# A minibinder for a putative transcriptional regulator from Methanomethylovorans

The target is a putative transcriptional regulator from Methanomethylovorans, or possibly one domain of it.

Target sequence: MEQEVAIDENEIKQMCNLFKVLSSPIRLRIAYYLSKQDYCVEALVHALNEKQNLVSHHLSVMKQNGAVDSYRNSRYTYYRLKPEVSQLLNRKN

Starting binder sequence: QSQQDQLDELKFQYQEFQDEFAEQAGEEVQQQIRAQLAGTGLSEDTIETIVEERWEAVYLKKTSPMEEVYEAQKAEILNQ

Co-folded model of the target and the binder:
Amino acid sequence: MEQEVAIDENEIKQMCNLFKVLSSPIRLRIAYYLSKQDYCVEALVHALNEKQNLVSHHLSVMKQNGAVDSYRNSRYTYYRLKPEVSQLLNRKN
Amino acid sequence: QSQQDQLDELKFQYQEFQDEFAEQAGEEVQQQIRAQLAGTGLSEDTIETIVEERWEAVYLKKTSPMEEVYEAQKAEILNQ
Repeated sequence: MEQEVAIDENEIKQMCNLFKVLSSPIRLRIAYYLSKQDYCVEALVHALNEKQNLVSHHLSVMKQNGAVDSYRNSRYTYYRLKPEVSQLLNRKN
Repeated sequence: QSQQDQLDELKFQYQEFQDEFAEQAGEEVQQQIRAQLAGTGLSEDTIETIVEERWEAVYLKKTSPMEEVYEAQKAEILNQ
């Protein structure tokens, strides 16, 4: 029996969480820069002109909520947007 | 260069400190805040907003002394 089309409540919850994460001005600014390229924390600190502990805090919130992931390159940890966030920021509809 | 190598090592050590603090303390502190708010009648959305605000305050308070040390050490290296 084919399953009827229904609202996926888990997907709705995930999208609501993503919008909440991005509704913070500092996190939205971080996402803006990450939509252009991957950044390490120091580079974001310089781009945002904020204290490093504040930037690192918001990156950890974004990572915990699935907006970014991280990888190591040499001695630095770099951050990048998850694809669904990048698509959201680059689409009008 | 030796100065750039010292700066890179300092930045790496401070990044490791921040990552370890967030990983080790973040979930425990947030759950403790949630537990303090349980039974207050607040909605789950309101509780999570308060948790986020309080965790940011804790994070900044706990990391600020190390950021001051980091900035002082960075300035010392640059003054060589």

All structures and binding effects described here are model predictions, and experiments might show something different.

## Charged side chains on the two helices

Under E48K, binding to the target is predicted to be far worse than with the starting sequence. Binder E48, in helix 2, has no steady contact with the target, yet with lysine in its place the complex cannot be modelled with confidence. The contacts do not explain this. Reversing a charge may disturb the binder's own fold or its longer-range attraction to the target, but that is conjecture. The starting design remains the parent sequence.

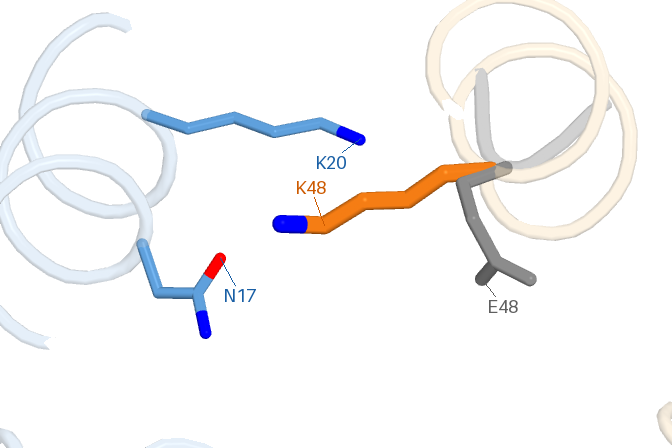
E48K near target N17 and K20, with the variant laid onto the earlier design's pose; the old side chain is gray, the new one orange and the target's residues blue. In every panel, a dashed line is a polar contact in that particular model; the text follows the consensus of the predictions, so the two can differ.

Set against the parent sequence, E16D is predicted to underperform by a wide margin. Binder E16, in helix 1, forms a salt bridge with R72 on a strand of the target. Aspartate keeps the negative charge on a side chain shorter by a methylene group, and the variant finds no reliable pose. In this sequence, the shortening may upset an arrangement that includes the bridge. The mutation is set aside.

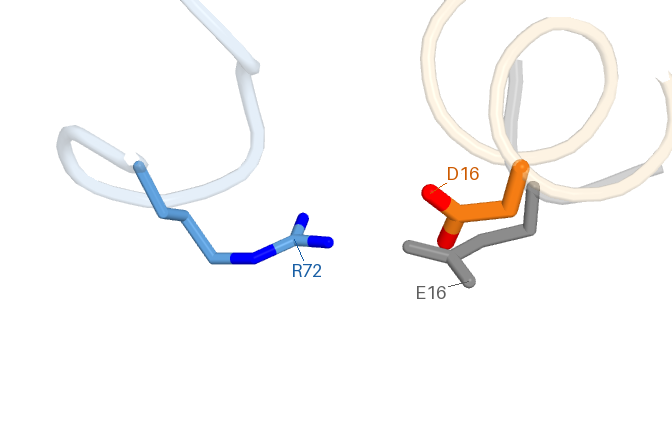
E16D beside target R72, with the variant laid onto the earlier design's pose.

With K11R, predicted affinity improves over the parent sequence. Binder K11, in helix 1, rests against target E42 and forms a salt bridge with it. Arginine keeps both interactions, and also packs against target Y76 and hydrogen-bonds to the backbone of target R75, both in a loop. Its broad, flat guanidinium group is well suited to lying against an aromatic ring while donating hydrogen bonds.

The neighbouring contacts rearrange too. Binder D8 gives up its hydrogen bond to target Y76 and settles against R75, binder E9 loses its salt bridge to R75, and binder Q15 no longer packs against target V41. The added hold on the loop appears to outweigh these losses. K11R is carried forward in the new parent sequence.

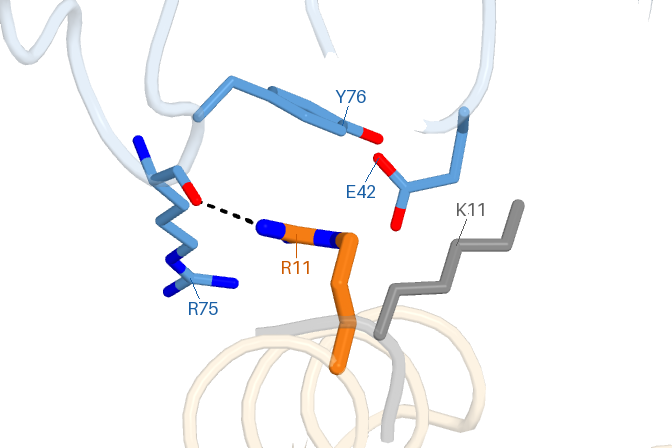
K11R with target E42, R75 and Y76.

The next mutation is R11E, and predicted binding holds about level. Glutamate loses the salt bridge to target E42 and the bond to the R75 backbone, but it still packs against E42 and Y76 and adds a hydrogen bond to target Q52. Binder D8 shifts from target R75 back to Y76, and binder E9 regains its salt bridge to R75, while binder S64 loses a hydrogen bond to target N53. A positive charge thus seems dispensable at position 11, perhaps because neighbours compensate. The parent sequence keeps R11.

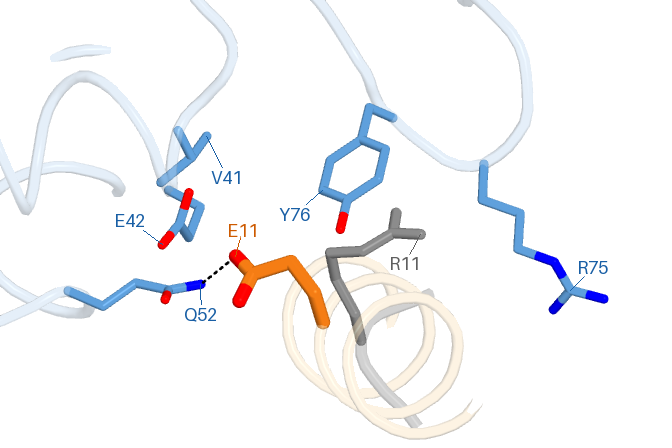
R11E with target V41, E42, Q52, R75 and Y76.

## Positions 49 and 26

Against the target, the T49D variant is predicted to perform about on par with the parent sequence. Neither threonine nor aspartate at this helix 2 position makes a lasting contact with the target. The added carboxylate has no steady partner there, which is consistent with its having little effect. T49 is retained.

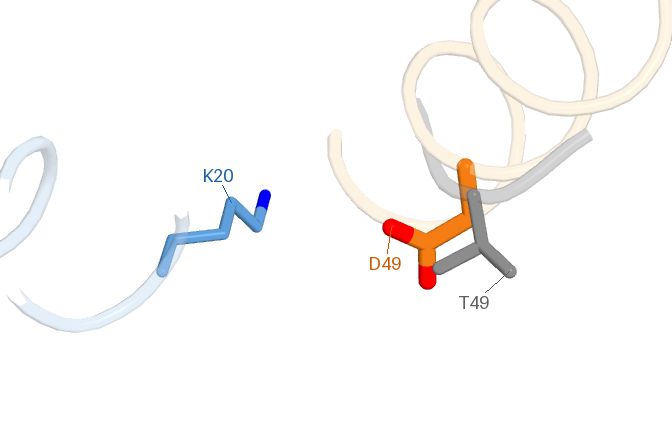
T49D near target K20.

Under G26Q, modelled binding is far weaker. Binder G26, in helix 1, has no steady contact with the target, and the glutamine that replaces it only grazes target N53 and L54. The binder nevertheless shifts its pose. Its D8 comes away from target R75, and hydrogen bonds are lost between binder Q18 and target Q52 and between binder E56 and target H58.

Glycine may be useful here because it takes up so little room, so that a larger side chain disturbs the fit of the binder as a whole. The parent sequence keeps G26.

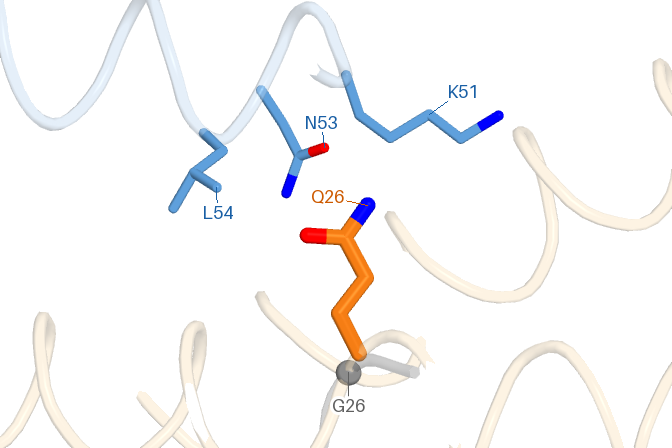
G26Q with target K51, N53 and L54, with the old binder laid onto the new pose.

## The polar contacts with target E42, Q52 and N53

Compared with the parent sequence, Q15E is predicted to fall far behind. Binder Q15, in helix 1, hydrogen-bonds to target E42, and the glutamate variant yields no trustworthy pose. The two side chains have almost the same shape, but an amide can donate a hydrogen bond to a carboxylate, whereas another carboxylate ordinarily cannot and also repels it. That is a likely explanation, although the tolerance of glutamate at position 11 shows that not every acid near E42 is costly. Q15 stays.

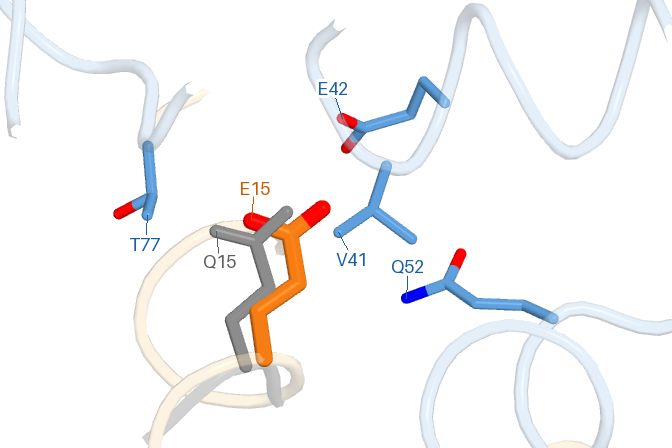
Q15E with target V41, E42, Q52 and T77, with the variant laid onto the earlier design's pose.

With E67Q, predicted affinity stays close to that of the parent sequence. Binder E67, in helix 2, packs against target Q52 and N53 and hydrogen-bonds to the backbone of both. Glutamine lets go of Q52 but keeps the packing and backbone bond at N53, and adds a hydrogen bond to the N53 side chain. Meanwhile, binder Y14 gains a hydrogen bond to Q52. An oxygen that accepts hydrogen bonds at the right distance appears to matter more than a full negative charge. The mutation is not carried forward.

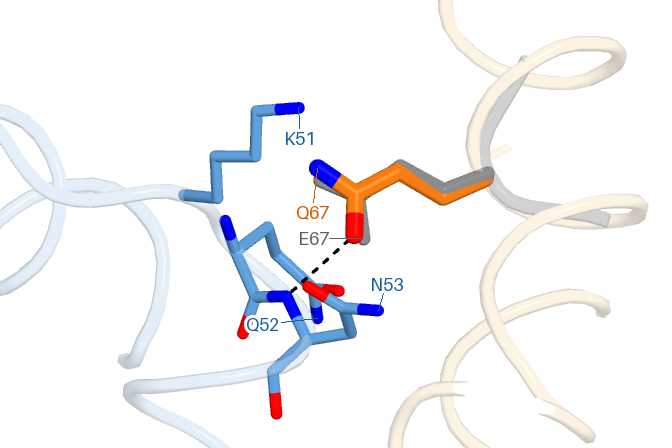
E67Q with target K51, Q52 and N53.

At the same position comes E67R, and predicted binding worsens sharply. Arginine keeps none of glutamate's contacts with target Q52 and N53 and finds no steady replacement. The pose shifts, and binder R11 loses its bond to the backbone of target R75. Unlike glutamate and glutamine, arginine has a side chain that donates hydrogen bonds but cannot accept them, and it is longer. Either property could make it a poor partner for backbone NH groups in this helix of the target. E67 is kept.

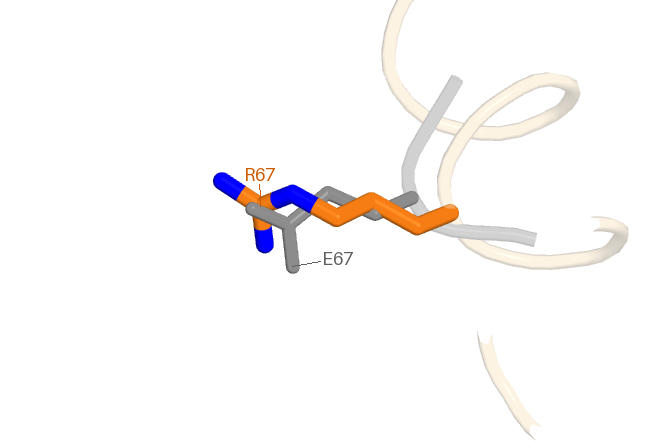
E67R, with the old binder laid onto the new pose and no target residue close enough to be drawn.

## The packing surfaces of both helices

Against the target, the Y59T variant is predicted to perform far worse than the parent sequence. Binder Y59, in helix 2, lies against target N53 and H57, which are a helical turn apart. With threonine, no dependable pose emerges. This short, branched side chain probably cannot span the surface that the tyrosine ring covers, and it is also less favourable in a helix. The mutation is dropped.

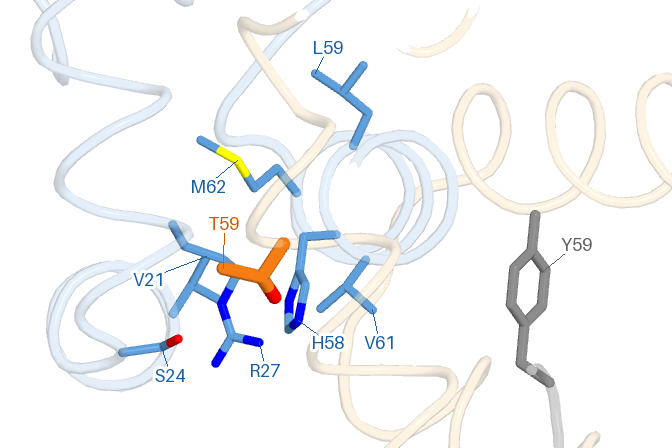
Y59T with target V21, S24, R27, H58, L59, V61 and M62, with the variant laid onto the earlier design's pose.

Under Y59H, computed binding is also far worse. Histidine offers a ring in place of the one that rests on target N53 and H57, but the binder again cannot be placed with confidence. Taken with the threonine result, this suggests that the site needs the size and largely nonpolar face of tyrosine, which a smaller, more polar ring does not supply. Y59 remains in the parent sequence.

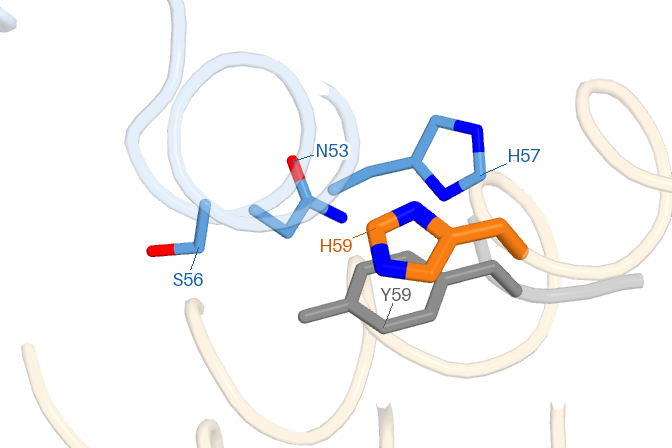
Y59H with target N53, S56 and H57, with the variant laid onto the earlier design's pose.

Set beside the parent sequence, R11I is predicted to roughly match it. Isoleucine can form neither the salt bridge to target E42 nor the hydrogen bond to the R75 backbone, but it packs against both E42 and Y76. Binder D8 gains packing and a hydrogen bond with target Y76, and binder Y70 bonds to target E42, while binder S64 loses its bond to target N53.

Arginine, glutamate and isoleucine fare alike at position 11 despite their different chemistry. All of them pack against Y76, which the original lysine does not, so this contact is a plausible common cause. The parent sequence keeps arginine.

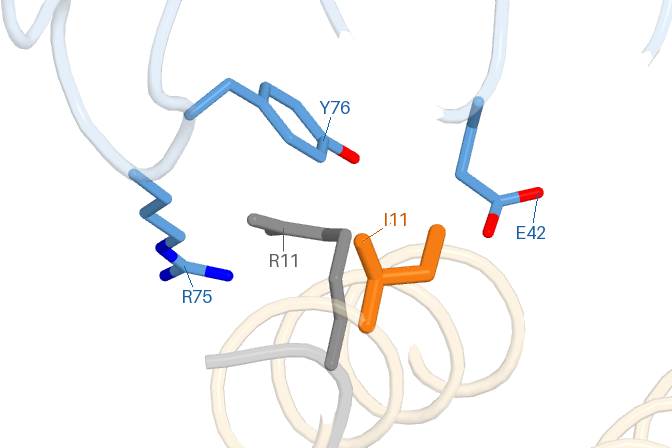
R11I with target E42, R75 and Y76.

With F12Y, predicted affinity is essentially retained. In the parent sequence, binder F12 in helix 1 only brushes target R72, whereas tyrosine packs against it. A salt bridge also appears between binder D45 and target K20. These additions bring no clear advantage, and the contacts do not reveal why. The position evidently has room for the hydroxyl group, but F12 is kept.

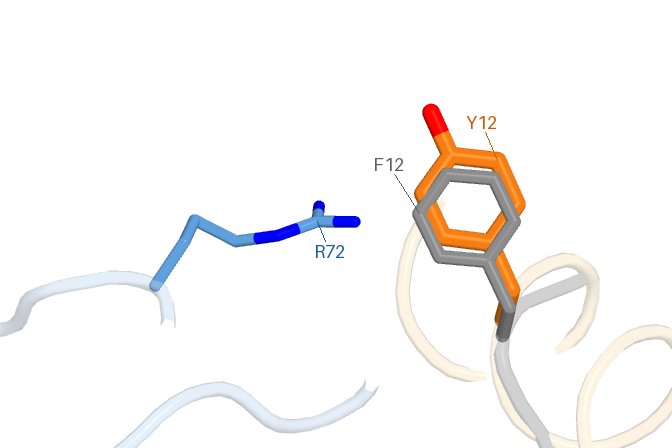
F12Y beside target R72.

For Y14S, the prediction is that binding weakens greatly. Binder Y14, in helix 1, packs against target Q52, and serine trades that packing for a hydrogen bond to the same residue. Binder Q15 and Q18 gain packing against target V41 and N53, respectively. However, Q18 loses its hydrogen bond to Q52, and binder D8 and R11 both lose their hold on target R75. The ring probably helps to seat helix 1 in a way that a small polar side chain cannot. Y14 is retained.

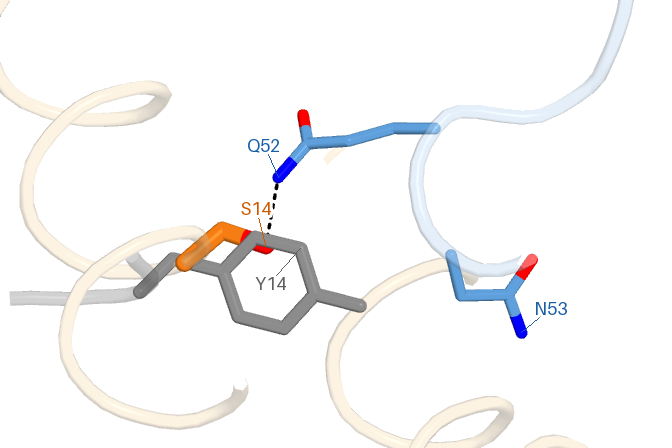
Y14S with target Q52 and N53.

Against the target, the W55T variant is predicted to perform worse than the parent sequence. Binder W55, in helix 2, presents its broad indole ring to target H57, which threonine scarcely reaches. Binder E56 gains packing against target L54, apparently too little to make up for the lost ring. The penalty is smaller than at position 59, but it likewise points to a preference for large aromatic side chains around H57. W55 stays.

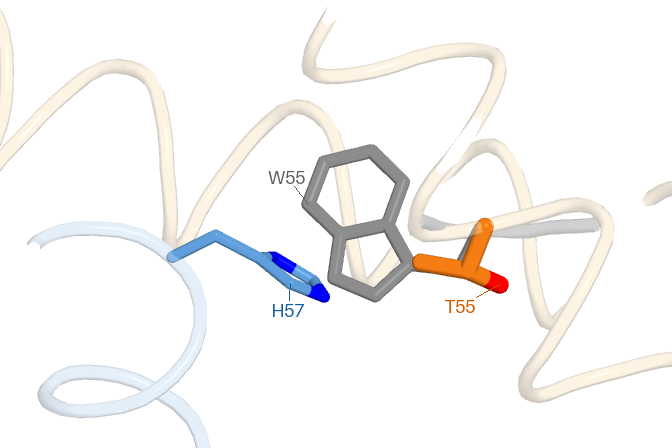
W55T beside target H57.

## The strand and loop around target R72

Under E16D, now made in the parent sequence that carries K11R, predicted binding is better. In this background binder E16 has no steady contact with the target, and aspartate forms the salt bridge to target R72. Binder F12 also gains packing against target S74 and Y76, and binder Q15 gains a hydrogen bond to target T77.

The same mutation is predicted to be very damaging in the starting sequence, which differs from this parent only at position 11. A reasonable inference is that R11 changes how helix 1 sits against the loop, so that the shorter acid now fits R72 better. E16D is carried forward.

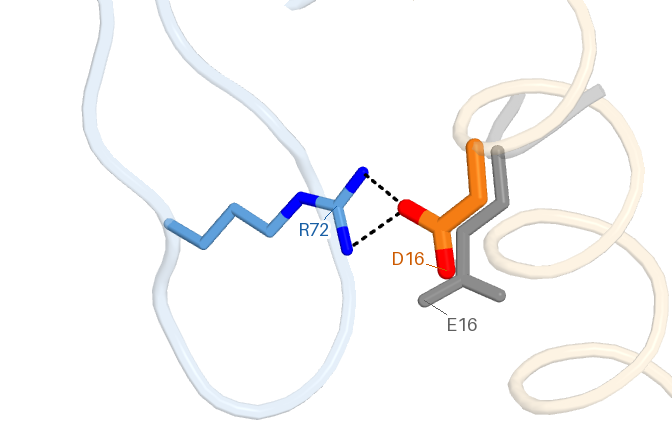
E16D beside target R72.

## What the target asks of a binder

The best design combines K11R and E16D. It is predicted to bind far better than the starting design, and its interface is modelled with confidence.

Final binder sequence: QSQQDQLDELRFQYQDFQDEFAEQAGEEVQQQIRAQLAGTGLSEDTIETIVEERWEAVYLKKTSPMEEVYEAQKAEILNQ

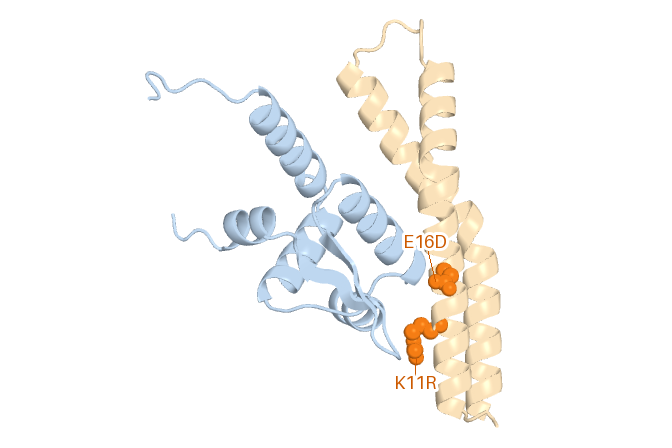
The whole final complex, with the target in pale blue, the binder in pale orange and the side chains that differ from the start as orange spheres.

On binder helix 1, the predictions favor a side chain at position 11 that packs against both target E42 and Y76, with arginine, glutamate and isoleucine about equally suitable. They favor an aromatic ring at 12, tyrosine at 14 against target Q52, and glutamine at 15 as a hydrogen-bond donor to E42. Position 16 supplies an acid for target R72, and its preferred length depends on position 11: glutamate with K11, aspartate with R11.

On helix 2, they favor the large rings of W55 and Y59 against target H57, with Y59 also covering N53. Position 67 suits glutamate or glutamine, either of which can accept a hydrogen bond from the N53 backbone. Binder D19 and E52 pair with target R72 and R27, and binder T63 and S64 bond to N53, although no variant tests these positions.

The predictions argue against smaller side chains at 14, 55 and 59, an acid at 15 and arginine at 67. They also disfavor glutamine in place of G26 and lysine in place of E48, even though neither original residue makes a steady contact with the target.